Mutating an antibody Fv against a bacterial hemerythrin-like protein

The starting design is an antibody Fv whose heavy chain (HC) and light chain (LC) loops sit across a mostly helical face of a bacterial hemerythrin-like metal-binding domain-containing protein. All structures and binding outcomes here are computed predictions, not measurements.

Target: MAIEWRTSYEIGVKQIDMQHKALFDKINDLLEACNSNKGKEEVINTINFLGDYVVTHFADEEKLQRESGYPEYAGHKAAHDKFVKDYESLKTRFEQEGISLNFVFTVNKVIVDWLIKHIGNADKAFGDFLKAKG

Starting design: VH: QVQLVQSGAEVKKPGSSVKVSCEASGVTSSLELYSWVRQAPGQGLEWMGGILPNLNLLNYAQKFQGRVTITADGLTSTVYMELSRLRSEDTAVYFCARHPIPSPFMKKSDDIWGQGTMVTVSA VL: DIQMTQSPSSLSASVGDRVTITCRASQSIDLYLNWYQQKPGKAPSLLIFSASKLQSGVPSRFSGSGSGTDFTLTISSLQPEDFATYYCQQTWTPPLTFGQGTKVEIK

Numbering is sequential along each chain, and residues without an HC or LC label belong to the target. HC Leu33, HC Leu52, HC Ile101, LC Pro94 and LC Leu96 cover a hydrophobic patch formed by Leu101, Val104 and Phe105. CDR-H2 also reaches Cys34 and Asn35, while HC Ser103 and LC Tyr32 hydrogen bond to Asp113. This design is the first baseline.

The first variant combines HC p.Ser29Gln, HC p.Ser30Asn, HC p.Leu33Met and LC p.Thr91Phe. Predicted binding is essentially unchanged, so the baseline stays. HC Met33 covers Leu101 and Phe105 as leucine does, suggesting that a flexible hydrophobic substitute fits. HC residue 30 trades Asn35 for Met1, and the other two positions hardly engage the target.

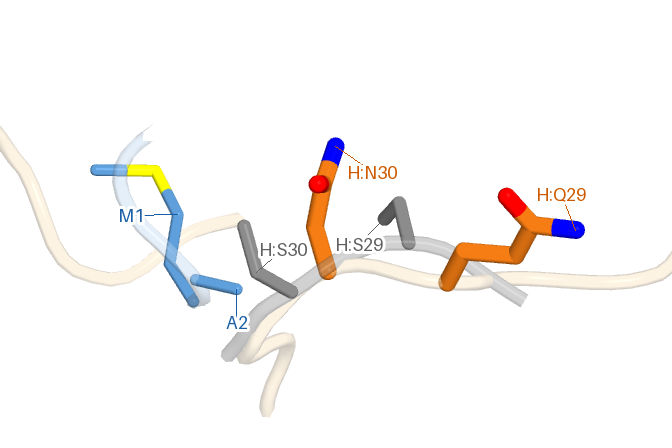
HC p.Ser30Asn and HC p.Ser29Gln near Met1 and Ala2, with the old binder laid onto the new pose, old side chains gray, new ones orange and target residues blue. Dashes in these pictures mark polar contacts in a single prediction; the text follows the consensus of the predictions, so the two can differ.

Pairing HC p.Leu57Phe with HC p.Ser103Asn lowers predicted affinity. The phenylalanine adds Val104 to its contacts, but HC Asn103 lacks serine's hydrogen bond to Asp113, and LC Tyr32 loses its own. Depriving that carboxylate of both partners may outweigh the added packing.

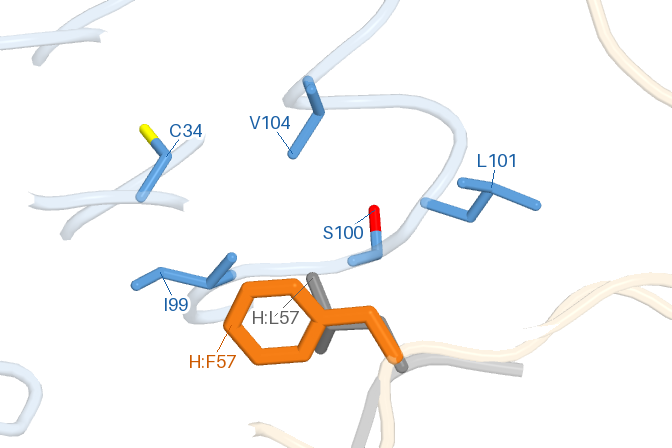
HC p.Leu57Phe beside Ile99, Ser100, Leu101 and Val104.

HC p.Pro102Ile with HC p.Phe105Gly is predicted to improve binding, and both enter the baseline. The isoleucine lies against Leu31 and Asn108, replacing proline's contact with Phe105 and backbone bond to Asn108. Glycine gives up contacts with Asp113 and Lys117, while HC Pro104 gains Ile3. CDR-H3 may settle more comfortably, though neither mutation can be credited alone.

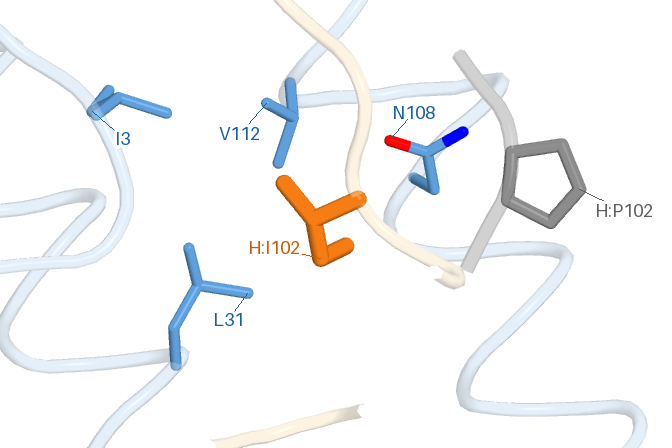
HC p.Pro102Ile among Ile3, Leu31, Asn108 and Val112, with the old binder superimposed.

With LC p.Tyr32Arg, predicted binding is sharply reduced. Arginine keeps the Lys109 contact, bonds to Asn108 and replaces tyrosine's hydrogen bond to Asp113 with a salt bridge. That looks attractive, but HC Ile102 loses its packing against Leu31 and Asn108. Disturbing CDR-H3, or placing a positive charge beside Lys109, may cost more than the bridge returns.

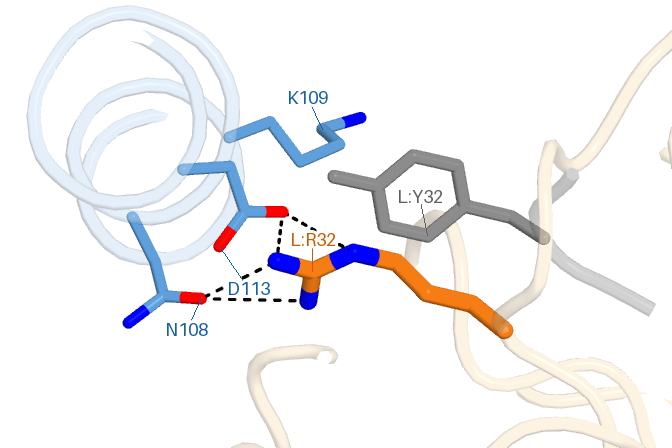
LC p.Tyr32Arg with Asn108, Lys109 and Asp113.

The variant carrying HC p.Leu33Phe and HC p.Leu57Phe is far inferior by the score. Both rings keep the leucines' partners, but the LC Tyr32 bond to Asp113 and the HC Pro104 contact with Ile3 disappear. The extra bulk may shift how the Fv sits.

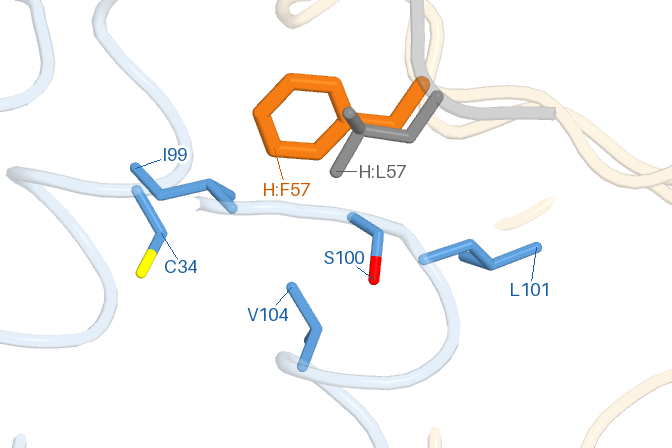
HC p.Leu57Phe near Cys34, Ile99, Ser100 and Leu101.

Together, HC p.Leu52Ile, HC p.Asn54Gly, HC p.Leu55Phe and LC p.Thr93Gln are predicted to impair binding. HC Ile52 adds Leu101 and HC Phe55 adds Asn35, but HC Gly54 loses asparagine's faint contacts, and HC Ile102 leaves Leu31 and Asn108. Glycine might loosen CDR-H2, although four simultaneous mutations obscure the cause.

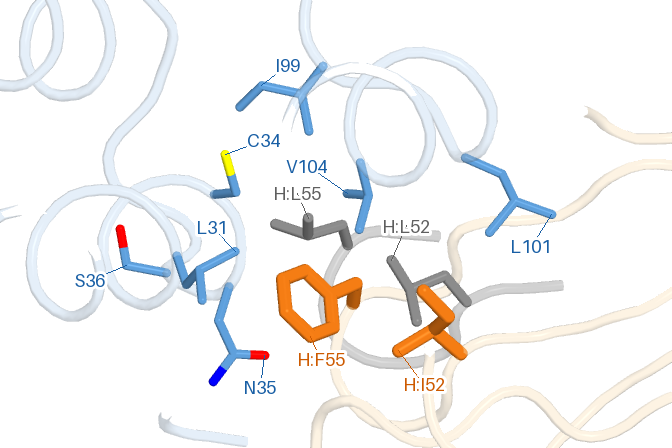
HC p.Leu55Phe and HC p.Leu52Ile with Cys34, Asn35, Leu101 and Val104.

HC p.Leu55Val leaves predicted affinity about level and is not kept. Packing moves from Cys34 to Asn35 and Ser36. HC Ile102 again loses Leu31 and Asn108, so that loss alone seems insufficient to explain the earlier setbacks.

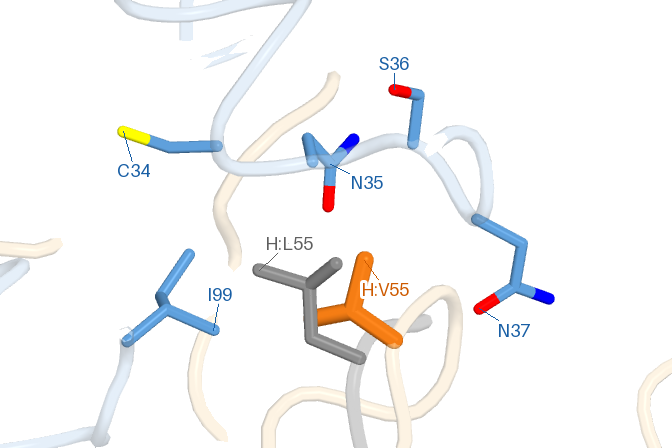
HC p.Leu55Val beside Cys34, Asn35 and Ser36.

On its own, HC p.Leu33Phe reduces predicted binding. Both side chains touch Leu101 and Phe105, so the contacts offer no explanation. Since methionine is tolerated in the first variant, a rigid ring may simply be an awkward shape here.

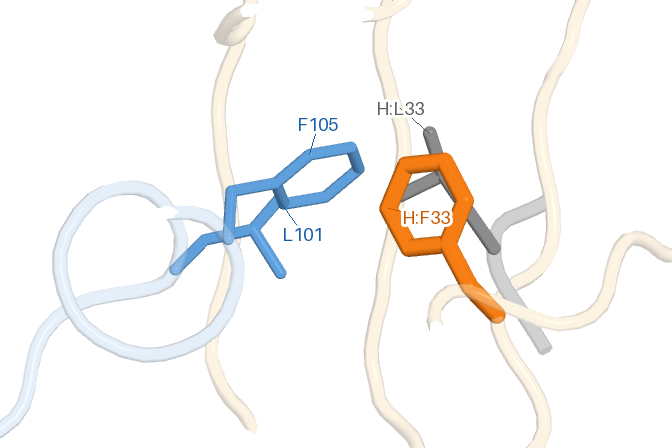
HC p.Leu33Phe against Leu101 and Phe105.

Combining HC p.Leu33Lys and HC p.Ile101Leu gives much lower predicted affinity. No reliable pose emerges, so the new contacts cannot be read. Both original residues cover the hydrophobic patch, where burying lysine's charge would plausibly be costly, though the leucine may contribute too.

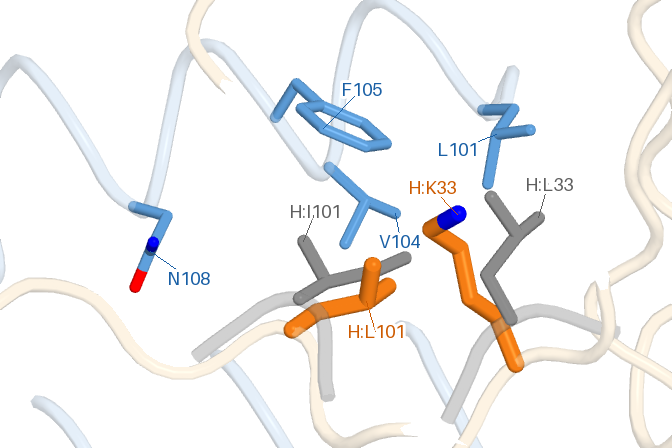
HC p.Ile101Leu and HC p.Leu33Lys with Leu101, Val104, Phe105 and Asn108.

With HC p.Asn54Tyr, HC p.Leu55Tyr, HC p.Leu57Met and HC p.Lys107Glu, predicted binding is about the same, and the baseline stands. Both tyrosines rest on Asn35, methionine adds Cys34 and Val104, and glutamate forms a salt bridge to Arg6 where lysine has no stable partner. Additional contacts do not guarantee a predicted gain.

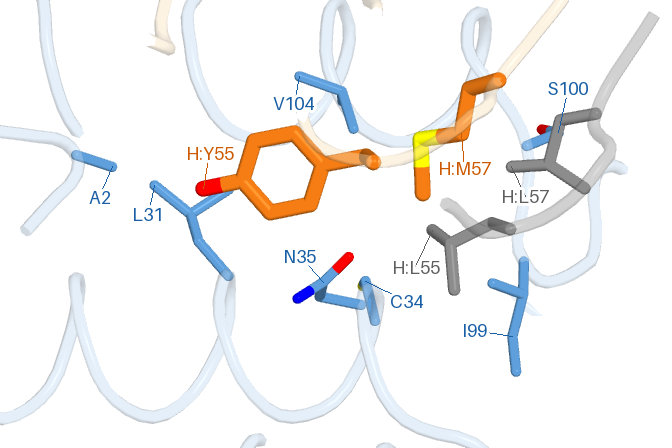
HC p.Leu57Met and HC p.Leu55Tyr near Leu31, Cys34, Asn35, Ile99 and Val104.

The set HC p.Asn59His, HC p.Ile101Leu, LC p.Tyr32Arg and LC p.Leu96Val is predicted to impair binding severely. The pose is too uncertain to interpret. The replaced residues include two partners of Phe105 and one of Asp113. The arginine is already unfavorable alone, but the others' shares are unknown.

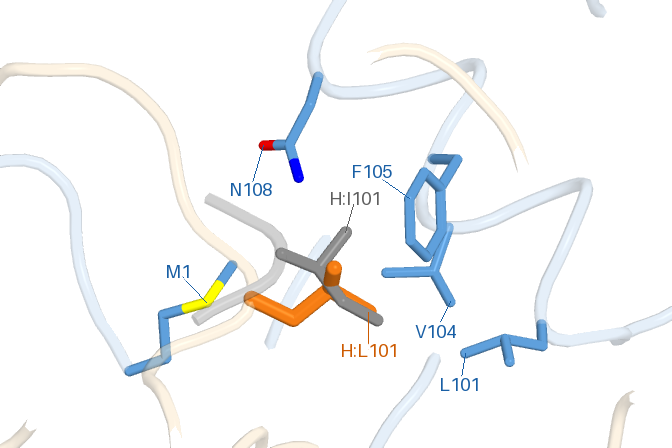
HC p.Ile101Leu near Val104, Phe105 and Asn108.

HC p.Leu55Phe alone raises predicted affinity and joins the baseline. Where leucine touches only Cys34, phenylalanine spans Leu31, Cys34 and Asn35, and its backbone hydrogen bonds to Ser36. The ring may seat CDR-H2 against this helix end. Those bonds are absent from the earlier four-mutation variant containing it, whose other changes probably mask the benefit.

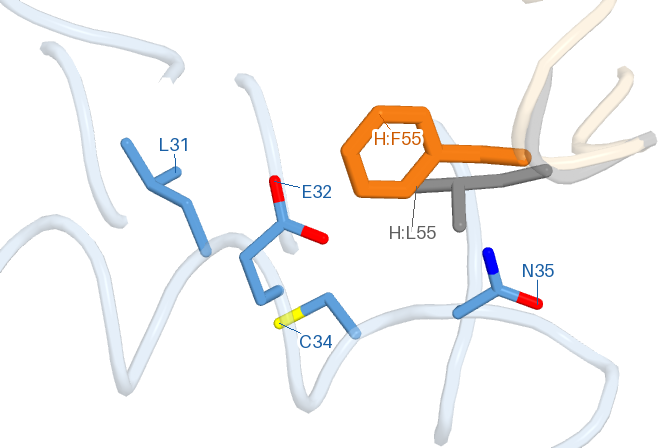
HC p.Leu55Phe with Leu31, Glu32, Cys34 and Asn35, the old binder overlaid on the new pose.

The variant with HC p.Leu52Ile, HC p.Ile101Val, HC p.Pro104Ser and LC p.Trp92Tyr is superior by the score and becomes the baseline. HC Ser104 hydrogen bonds to Asp113, whereas proline has no stable contact and no donor to offer. HC Ile52 keeps Leu101 but drops Val104, HC Val101 keeps Phe105 but drops the Asn108 bond, and LC Tyr92 preserves the Lys109 contacts. HC Asn56 also gains a backbone bond to Ser36. The new bonds are plausible contributors, but no mutation is isolated.

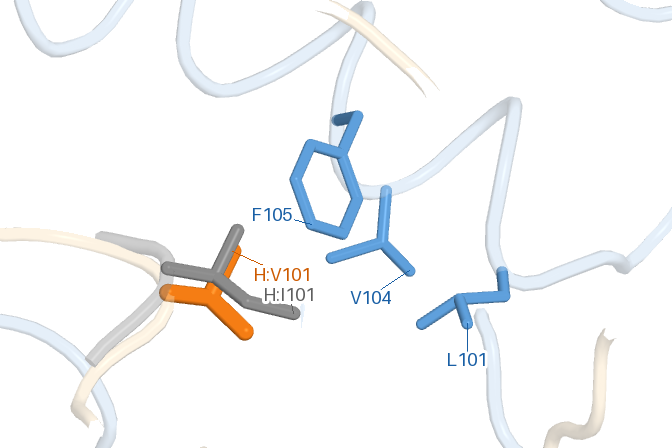
HC p.Ile101Val beside Leu101, Val104 and Phe105.

Adding HC p.Leu33Phe and HC p.Leu57Met greatly reduces predicted binding. The ring retains Leu101 and Phe105, while methionine exchanges Ser36 and Ser100 for Cys34 and Val104. HC Phe55 loses Glu32 and its bonds to Ser36, suggesting that the pair unseats CDR-H2.

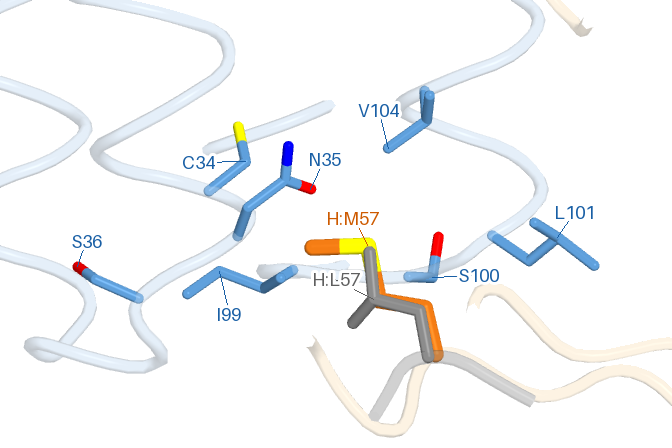
HC p.Leu57Met among Cys34, Ser36, Ile99, Leu101 and Val104.

HC p.Asn56Gly leaves predicted binding effectively unchanged and is not adopted. The backbone bond to Ser36 fades to a glancing contact, so that particular bond appears dispensable.

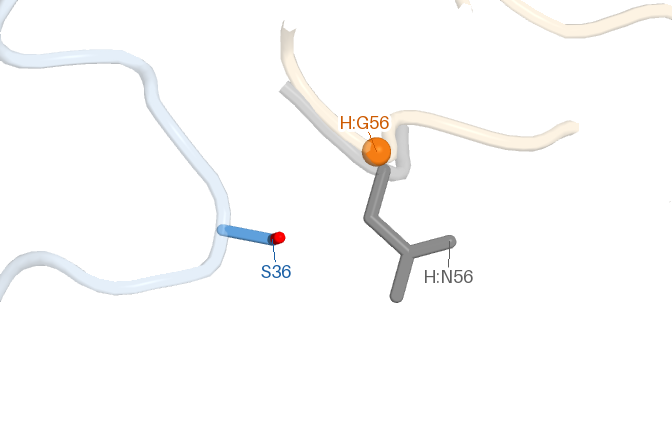
HC p.Asn56Gly next to Ser36.

The best design overall carries HC p.Leu52Ile, HC p.Leu55Phe, HC p.Ile101Val, HC p.Pro102Ile, HC p.Pro104Ser, HC p.Phe105Gly and LC p.Trp92Tyr. It is far superior to the start by the score, and its interface is confidently predicted.

Final design: VH: QVQLVQSGAEVKKPGSSVKVSCEASGVTSSLELYSWVRQAPGQGLEWMGGIIPNFNLLNYAQKFQGRVTITADGLTSTVYMELSRLRSEDTAVYFCARHPVISSGMKKSDDIWGQGTMVTVSA VL: DIQMTQSPSSLSASVGDRVTITCRASQSIDLYLNWYQQKPGKAPSLLIFSASKLQSGVPSRFSGSGSGTDFTLTISSLQPEDFATYYCQQTYTPPLTFGQGTKVEIK

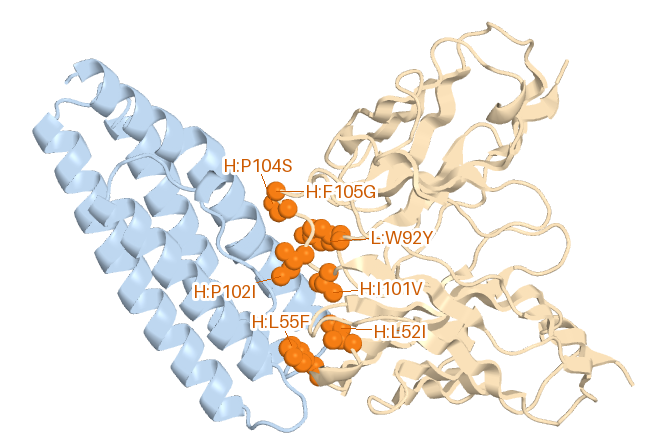
The final complex, with the target pale blue, the binder pale orange and side chains that differ from the start as orange spheres.

The predictions favor modest aliphatic side chains over Leu101 and Phe105, supplied by HC Leu33, HC Ile52, HC Leu57, HC Val101, LC Pro94 and LC Leu96. They favor phenylalanine at HC 55, lying against Leu31 and Asn35 with its backbone bonded to Ser36. Around Lys109 and Asp113 they prefer neutral hydrogen-bonding residues, most clearly LC Tyr32. HC Ser104 and LC Tyr92 fit that pattern, though they, like the hydrophobic HC Ile102, are supported only in combination. The changes to avoid are phenylalanine at HC 33 and arginine at LC 32, even with its salt bridge. Lysine at HC 33, phenylalanine at HC 57 and leucine at HC 101 are also suspect, but appear only alongside other mutations.